A surface that mixes greasy side chains with charges and exposed backbone poses a chemical problem: a binder must cover the nonpolar parts without stranding polar groups that water would otherwise satisfy. Here the surface belonged to an NAD(P)-binding protein from leotiomyceta, and the binder was a 65-residue minibinder with three helices. All structures and binding outcomes were computed, with nothing measured in an assay.

Target sequence: MSQPTFKDSYTRKYRKGPYSRISPTQPTLSASGKTVLITAGHTGIGFAIASNFAVAGVSHLIIVGRRQNMLEKASEDLSRAHPATKLHIFAASIVDEAAISAVFHKIRQGIAEPDVLVTSAAYFPSSTNVLEKPMQQMWASFETNVKGNMHLVQEFLNVTRPSSVSPTNQTPKRDKLILDVSSAATHVLVRKTGIYSASKLAFTRILATAQDEASFLSQYFNLRIHSFHPGIVLTQIGRNNGHNVDTMPWDDVQLPGQFAVWLASPEAEFLKGRFVWANWDVDELLDGKERILKENLLKIGLVGKADWAIALKRNTSKL

Starting binder: SSEEYKQKVVDFLVDSEGLSEERAKKIVQQLADYLGDDSGEYFIDEDGEVDSIKLRLQIAFMLNQ

In silico complex, binder last:
């Protein structure tokens, strides 16, 4: 079946659902031996990511969310489907710093050093024109999407504690992976959701900066960060409002679920510090690896070239 | 004109997204109400074509509220 063509898509194939190349059953996508922590892993995109890491054979799957009953249901479903994966749940809000610190302490004392952090929890305020957003909702968006997520990253990397500075030569470097479930709204301008978009961009920029600074942080770990747009997925809120698969041709939630597992693989390492879309075909991304690296593509930034720079190139290209 | 721009968006939703004409017209009206702008121009690029990425994102944000 032919794929729709979107003029502005980075890849010619624009994926709207899972495909065999990113199936977590592929041996090259194995997560065996890994400990993965997913915020909001009990619903929606977070649950799809959790499910696909379980299919990939993850050893410990840790889900953090606010509602104990939803965490218990998700854990029961995942444990039944994936008995070899050990499920762990923690009821905590990411805006509660003390609770989140306690969660990481319990993880390290009783489970394992976490290898992967998936930041999927987010606050999405109601739609308004950006200058009409009530200040309480504006700040709540930043408290959750920026402050809460940044604190998660600090705890995951253990950078805020003196004990994270271990004696020299005691341990080999650990590979640490952060998967930022972000949004195309960070770089595609849309109306009514500008505060949400700004908060997602702020956290994504913090992560891009952290990736650039990694050599100064990483005496004790190798850091790899990927930010991605998960696609156009129907949410439970949308279903509660009466929408279904026929209201719009939504992307399948398994697409970002499987794409996140592919991002965790060695194949995707060249994309660290970059922004990608789950909709982009991974073979086309791989085919373009040399160009992406050489031209420093797929990073959020100011677009445009100065007129004088364009004219200079035209003159020098006449050999 | 605004009627030409709105028809372009309807045609895109039918031809490229596979919606019925009735559903596409409903979505375009819902977008106009949601945005407070019934011109359709917001979704048309400098070449006179539908900005498909902006359109899809805007619909998704509207419907997932």
């Amino acid at each position: 079946m032919s794929q729709p063509t979107f003029k502005d898509s980075y890849t010619r194939k624009y994926r709207k659902g899972p495909y065999s190349r990113i199936s977590p059953t592929q041996p090259t996508l194995s997560a065996s031996g890994k400990t993965v922590l997913i915020t909001a892993g009990h619903t929606g995109i977070g649950f799809a990511i959790a499910s696909n890491f379980a299919v990939a054979g993850v050893s410990h799957l840790i889900i953090v969310g606010r509602r104990q009953n939803m965490l218990e249901k998700a854990s029961e479903d995942l444990s039944r489907a994936h008995p070899a994966t050990k499920l762990h749940i923690f009821a905590a809000s990411i805006v509660d710093e003390a609770a989140i610190s306690a969660v990481f302490h319990k993880i390290r004392q009783g489970i394992a050093e976490p290898d992967v952090l998936v930041t999927s929890a987010a606050y999405f305020p109601s739609s308004t024109n950006v200058l009409e957003k009530p200040m309480q909702q504006m700040w709540a968006s930043f408290e959750t999407n920026v402050k809460g997520n940044m604190h998660l990253v600090q705890e995951f990397l253990n950078v805020t504690r003196p004990s994270s500075v271990s004696p020299t030569n005691q341990t080999p470097k650990r590979d640490k992976l952060i998967l930022d479930v972000s949004s195309a709204a960070t770089h595609v301008l849309v109306r009514k959701t500008g505060i949400y978009s700004a908060s997602k961009l702020a956290f994504t920029r913090i992560l891009a900066t952290a990736q650039d600074e990694a050599s100064f942080l990483s005496q004790y770990f190798n850091l790899r960060i990927h930010s991605f747009h998960p696609g156009i997925v129907l949410t439970q809120i949308g279903r509660n409002n009466g929408h279904n698969v026929d209201t719009m041709p939504w992307d399948d939630v398994q697409l970002p679920g499987q794409f996140a597992v592919w991002l965790a693989s060695p194949e995707a390492e060249f994309l660290k510090g970059r922004f990608v879309w789950a909709n982009w075909d991974v073979d086309e991304l791989l085919d373009g690896k040399e160009r992406i690296l050489k031209e420093n593509l797929l990073k959020i930034g100011l677009v445009g070239k100065a007129d004088w720079a364009i004219a200079l190139k035209r003159n020098t290209s006449k050999l | 004109s605004s009627e030409e721009y709105k028809q372009k968006v309807v045609d895109f939703l039918v031809d490229s997204e596979g919606l019925s004409e009735e559903r596409a017209k409903k979505i375009v009206q819902q977008l106009a109400d949601y945005l407070g702008d019934d011109s359709g121009e917001y979704f048309i690029d400098e070449d006179g074509e539908v900005d498909s990425i902006k359109l899809r994102l805007q619909i998704a944000f509207m419907l997932n509220q």

Each variant carried substitutions in the best binder so far, called the incumbent, and replaced it only if predicted to bind better.

## Variant 1: position 57

Leu57 to Tyr was modeled, and it appeared to impair binding. On helix 3, leucine lay against target Ala184, Val188, Val190 and Ile232. Tyrosine hydrogen-bonded to target His229 and the Ala184 backbone but lost Val188. Those bonds may not have repaid the cost of burying a larger, more polar group.

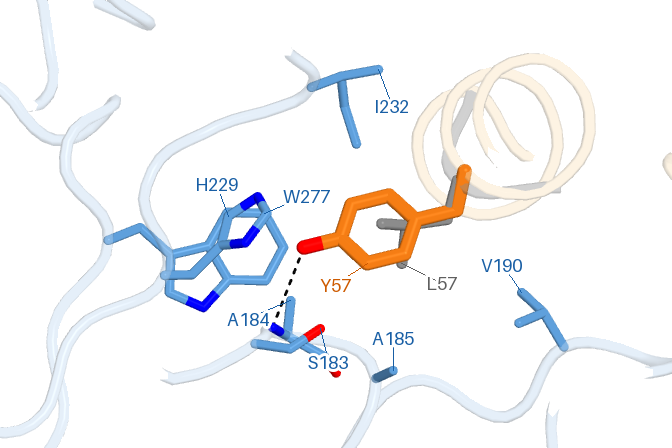
Leu57 to Tyr, with the old side chain gray, the new one orange, and target residues including Ala184 and His229 blue. Throughout, dashed lines are the polar contacts of just the one model drawn; only those that persist from model to model count as bonds in the text.

## Variant 2: positions 27, 37, 53 and 61

After Ile27 to Asn, Asp37 to Tyr, Ile53 to Gly and Phe61 to Gln, predicted binding matched the incumbent's. A salt bridge to target Arg191 disappeared, as did much nonpolar packing by binder positions 53 and 61. New hydrogen bonds to target Thr247, Asp8 and Thr193 may have compensated.

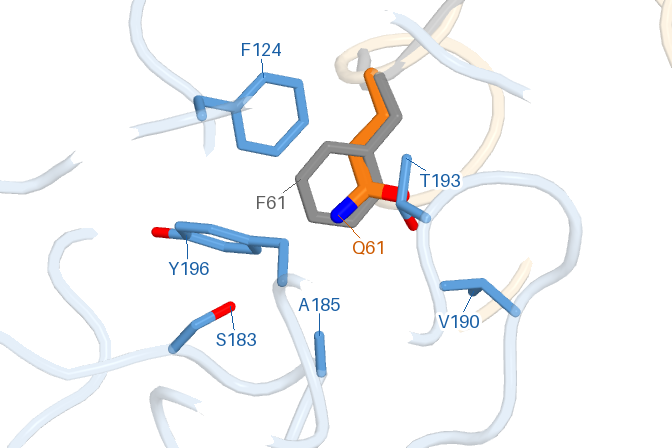
Phe61 to Gln beside target Phe124 and Thr193.

## Variant 3: position 58

Gln58 to Glu left the modeled binder no more or less sticky. Both residues hydrogen-bonded to the backbone of target Arg191, and the added charge formed no salt bridge.

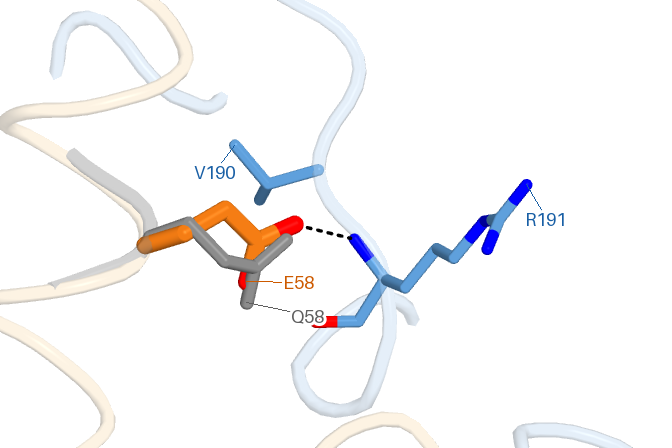
Gln58 to Glu beside target Val190 and Arg191.

## Variant 4: position 52

Set against the incumbent, the Ser52 to Pro variant was predicted to bind tighter and was carried forward. Both residues touched target Phe6. Binder Arg56 gained a hydrogen bond to the target's Pro249 backbone, although salt bridges to target Lys7 and Arg191 disappeared. Proline restricts its backbone and may have steadied the start of helix 3.

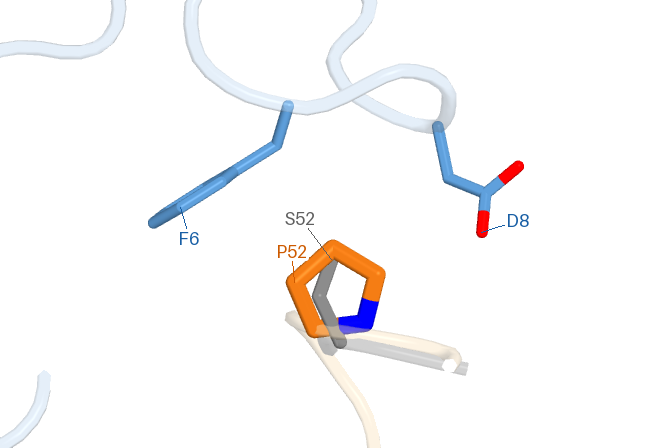
Ser52 to Pro near target Phe6 and Asp8.

## Variant 5: position 13

With Leu13 to Phe in place, computed binding stayed level. The ring reached from helix 1 to target Pro249, where leucine had made no lasting contact, but this brought no net benefit.

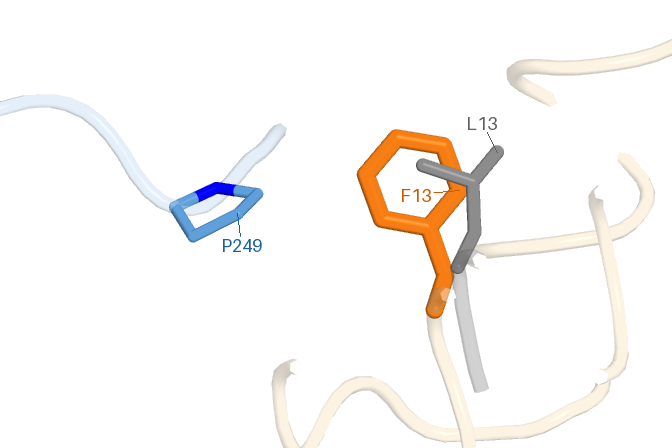
Leu13 to Phe beside target Pro249.

## Variant 6: positions 19, 42, 53 and 65

Modeled together, Leu19 to Met, Tyr42 to Trp, Ile53 to Gly and Gln65 to Met appeared to weaken binding. The binder lost Tyr42's hydrogen bond to target Leu189, Gln65's bonds to target Ser127 and Asn241, and Ile53's packing against target Trp277. No single loss could be blamed.

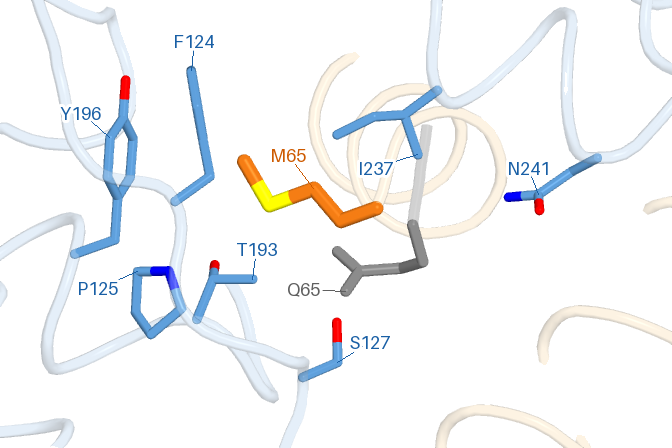
Gln65 to Met near target Phe124, Ser127 and Asn241.

## Variant 7: position 53

Predicted binding after Ile53 to Asn was worse than the incumbent's. Asparagine still touched target Val188 and Trp277 and added a hydrogen bond to the Asp8 backbone. Its amide may have been costly to strip of water beside those nonpolar side chains.

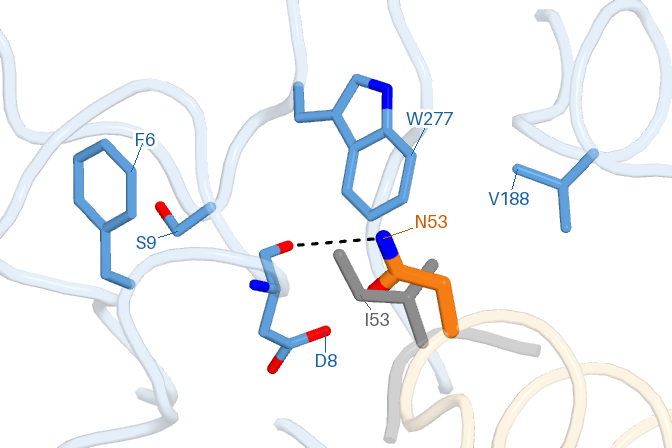
Ile53 to Asn among target Asp8, Val188 and Trp277.

## Variant 8: position 17

Glu17 to Val made the binder far less sticky in the prediction. Glutamate had paired with target Lys16 while touching Phe6 and Pro249, whereas valine kept only Pro249. Binder Phe12 and Leu19 also lost contacts, suggesting that the salt bridge helped seat this whole region.

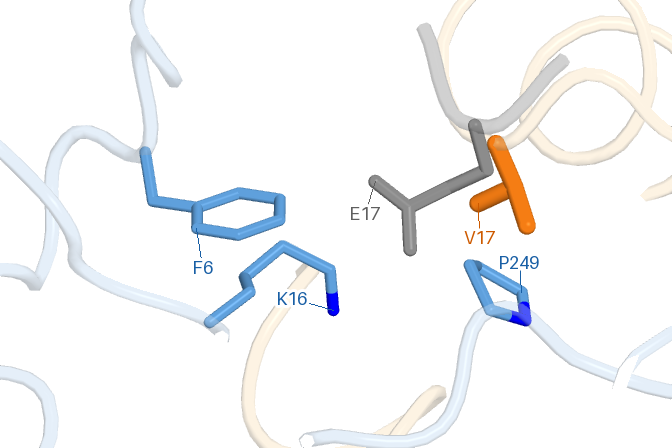
Glu17 to Val near target Phe6, Lys16 and Pro249.

## Variant 9: positions 13, 23, 27 and 59

The variant combining Leu13 to Phe, Arg23 to Asn, Ile27 to Leu and Ile59 to Ala was predicted to bind tighter than the incumbent, and replaced it. Phe13 reached target Pro249, while position 23 traded packing against target Thr247 for a hydrogen bond to the Asp246 backbone. Leu27 gained contact with target Met248, which Ala59 still touched. The set apparently fitted this target loop better.

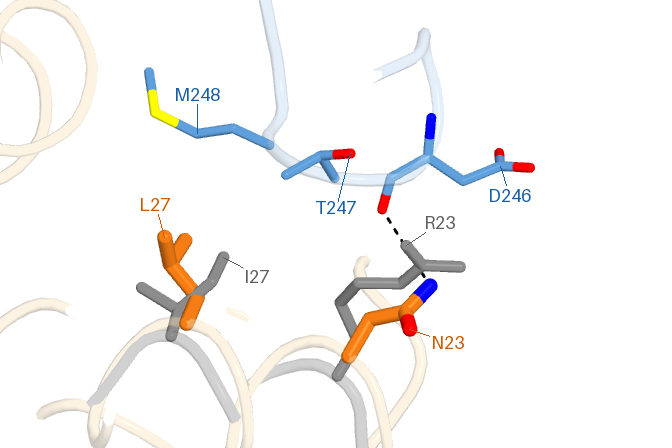
Arg23 to Asn and Ile27 to Leu along target Asp246, Thr247 and Met248.

## Variant 10: positions 13, 19, 23 and 61

With Phe13 to Met, Leu19 to Ile, Asn23 to Lys and Phe61 to Val, predicted binding fell. Phe61 had nestled among target Phe124, Ala185, Val190, Thr193 and Tyr196, but valine reached only Thr193. An underfilled pocket was one plausible cause, though packing against target Met248 and Pro249 also thinned.

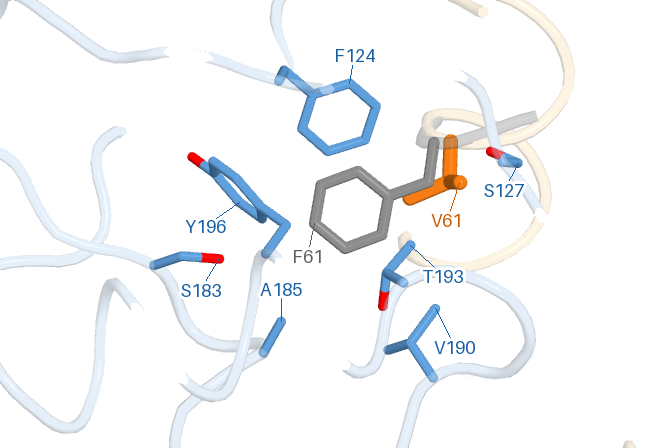
Phe61 to Val among target Phe124, Thr193 and Tyr196.

## Variant 11: positions 34, 52, 59 and 65

Tyr34 to Arg, Pro52 to Leu, Ala59 to Gln and Gln65 to Arg were modeled together and appeared to impair binding severely. The binder could not be placed reliably, so no new contacts could explain the result. Previously, Tyr34 and Gln65 had both hydrogen-bonded to target Ser127.

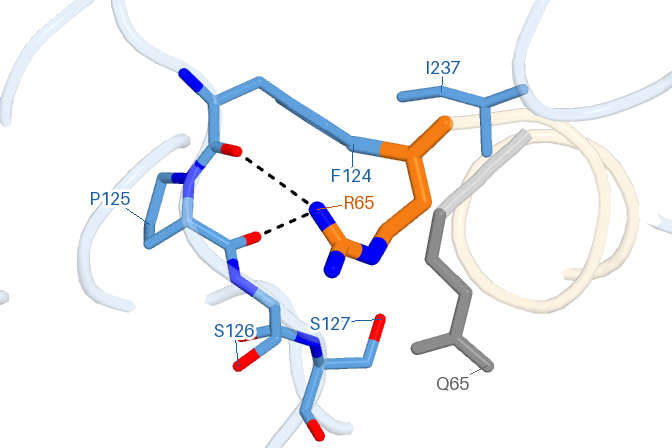
Gln65 to Arg with target Phe124 and Ser127.

## Variant 12: position 53

After Ile53 to His, computed binding was on par with the incumbent's. Histidine lost target Val188 but kept Trp277, reached Phe6 and Tyr14, and hydrogen-bonded to the Lys7 and Ser9 backbones. This broader contact may have offset its polarity, as asparagine's had not.

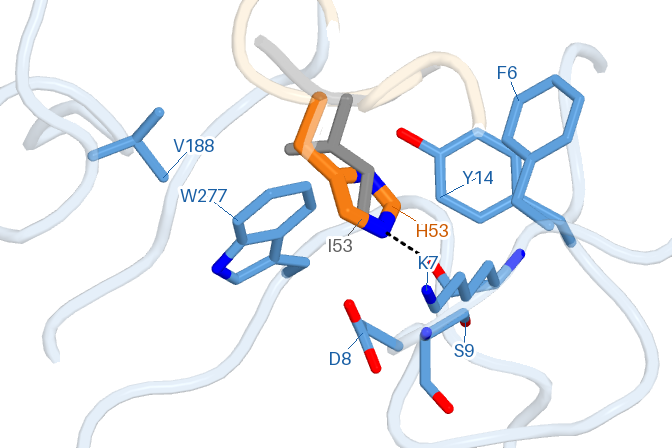
Ile53 to His among target Phe6, Ser9, Tyr14 and Trp277.

## Variant 13: position 13

Reverting Phe13 to Leu left the modeled binder about as sticky, so the incumbent kept phenylalanine. Contact with target Pro249 vanished without evident cost, suggesting that variant 9 owed its gain mainly to its other substitutions.

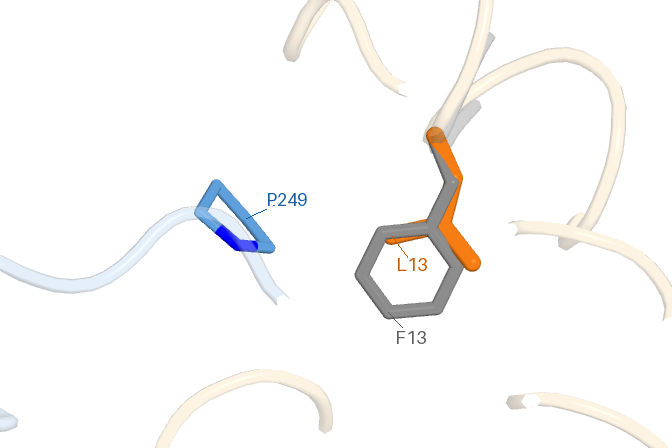
Phe13 to Leu beside target Pro249.

## Variant 14: positions 13, 27, 49 and 61

Compared with the incumbent, the variant carrying Phe13 to Tyr, Leu27 to Gln, Glu49 to Arg and Phe61 to Tyr was predicted to bind far more weakly. Arg49 brought positive charge near target Lys7, and Gln27 set an amide against target Met248. Tyr61 hydrogen-bonded to target Ser183 but lost Phe124. Repulsion and buried polarity could both have contributed.

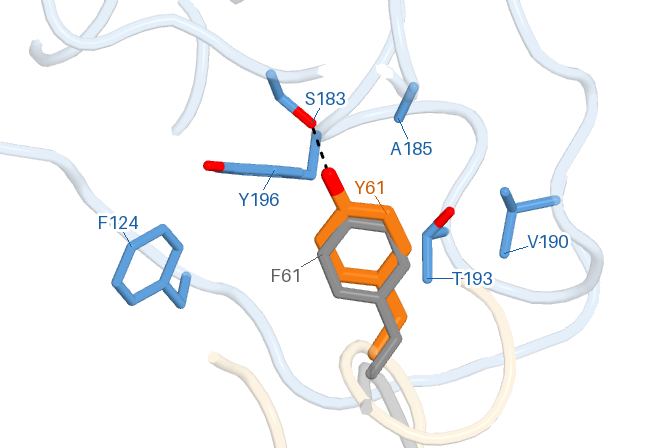
Phe61 to Tyr among target Phe124, Ser183 and Tyr196.

## Variant 15: position 56

With Arg56 to Glu in place, predicted binding dropped. Arginine had paired with target Asp251 and hydrogen-bonded to the Pro249 backbone. Glutamate instead paired with target Lys16, which lost its bridge to binder Glu17. Relieving the apparent repulsion between arginine and lysine probably cost more than it returned.

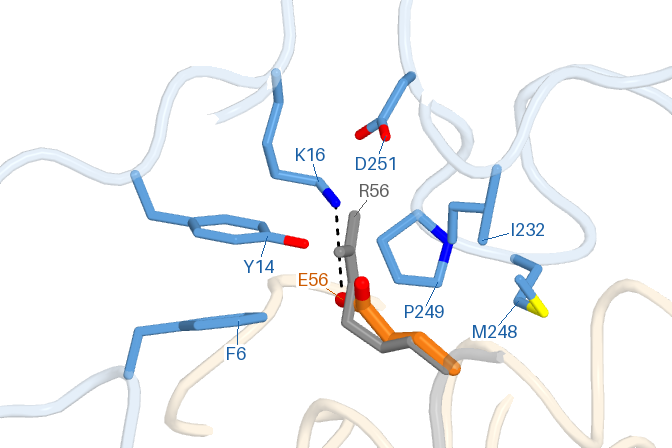
Arg56 to Glu near target Lys16, Pro249 and Asp251.

## Variant 16: position 60

When modeled, Ala60 to Tyr appeared to weaken binding. Tyrosine kept alanine's contact with target Ile232 and added Trp250, but binder Asn64 lost its hydrogen bonds to the target backbone at Val233 and Thr235. The ring may have crowded its neighbor one helical turn away.

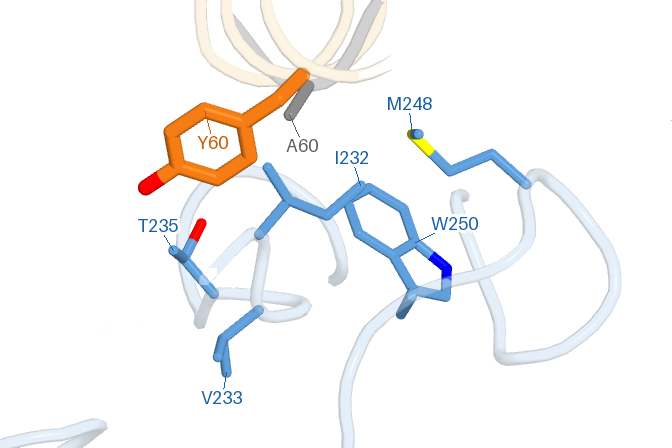
Ala60 to Tyr near target Ile232, Val233, Thr235 and Trp250.

## What the predictions favored

The best design was variant 9, predicted to bind far better than the start. It carried Leu13 to Phe, Arg23 to Asn, Ile27 to Leu, Ser52 to Pro and Ile59 to Ala.

Final binder: SSEEYKQKVVDFFVDSEGLSEENAKKLVQQLADYLGDDSGEYFIDEDGEVDPIKLRLQAAFMLNQ

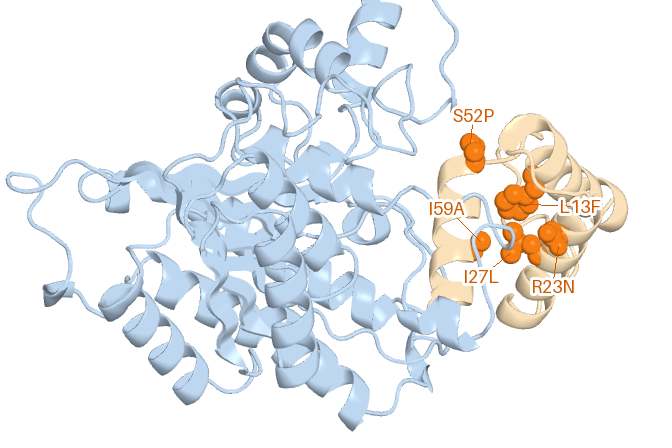
The final complex, with the target pale blue, the binder pale orange and the substituted side chains as orange spheres.

Helix 3 carried much of the interface. There the predictions favored proline at 52, arginine at 56 to meet target Asp251, leucine at 57, and a small residue at 60 that left Asn64 its hydrogen bonds. Position 53 accepted isoleucine or histidine, and 58 glutamine or glutamate. Phenylalanine at 61 filled a largely nonpolar pocket, although it was never changed alone and glutamine was tolerated in one combination.

Elsewhere on the binder, the predictions favored glutamate at 17 opposite target Lys16, and Asn23, Leu27 and Ala59 as a group along the target's Asp246 to Met248 loop. They argued against valine at 17, charge reversal at 56, asparagine at 53 and tyrosine at 57 or 60. In several of those variants, an attractive new contact came at the expense of existing ones.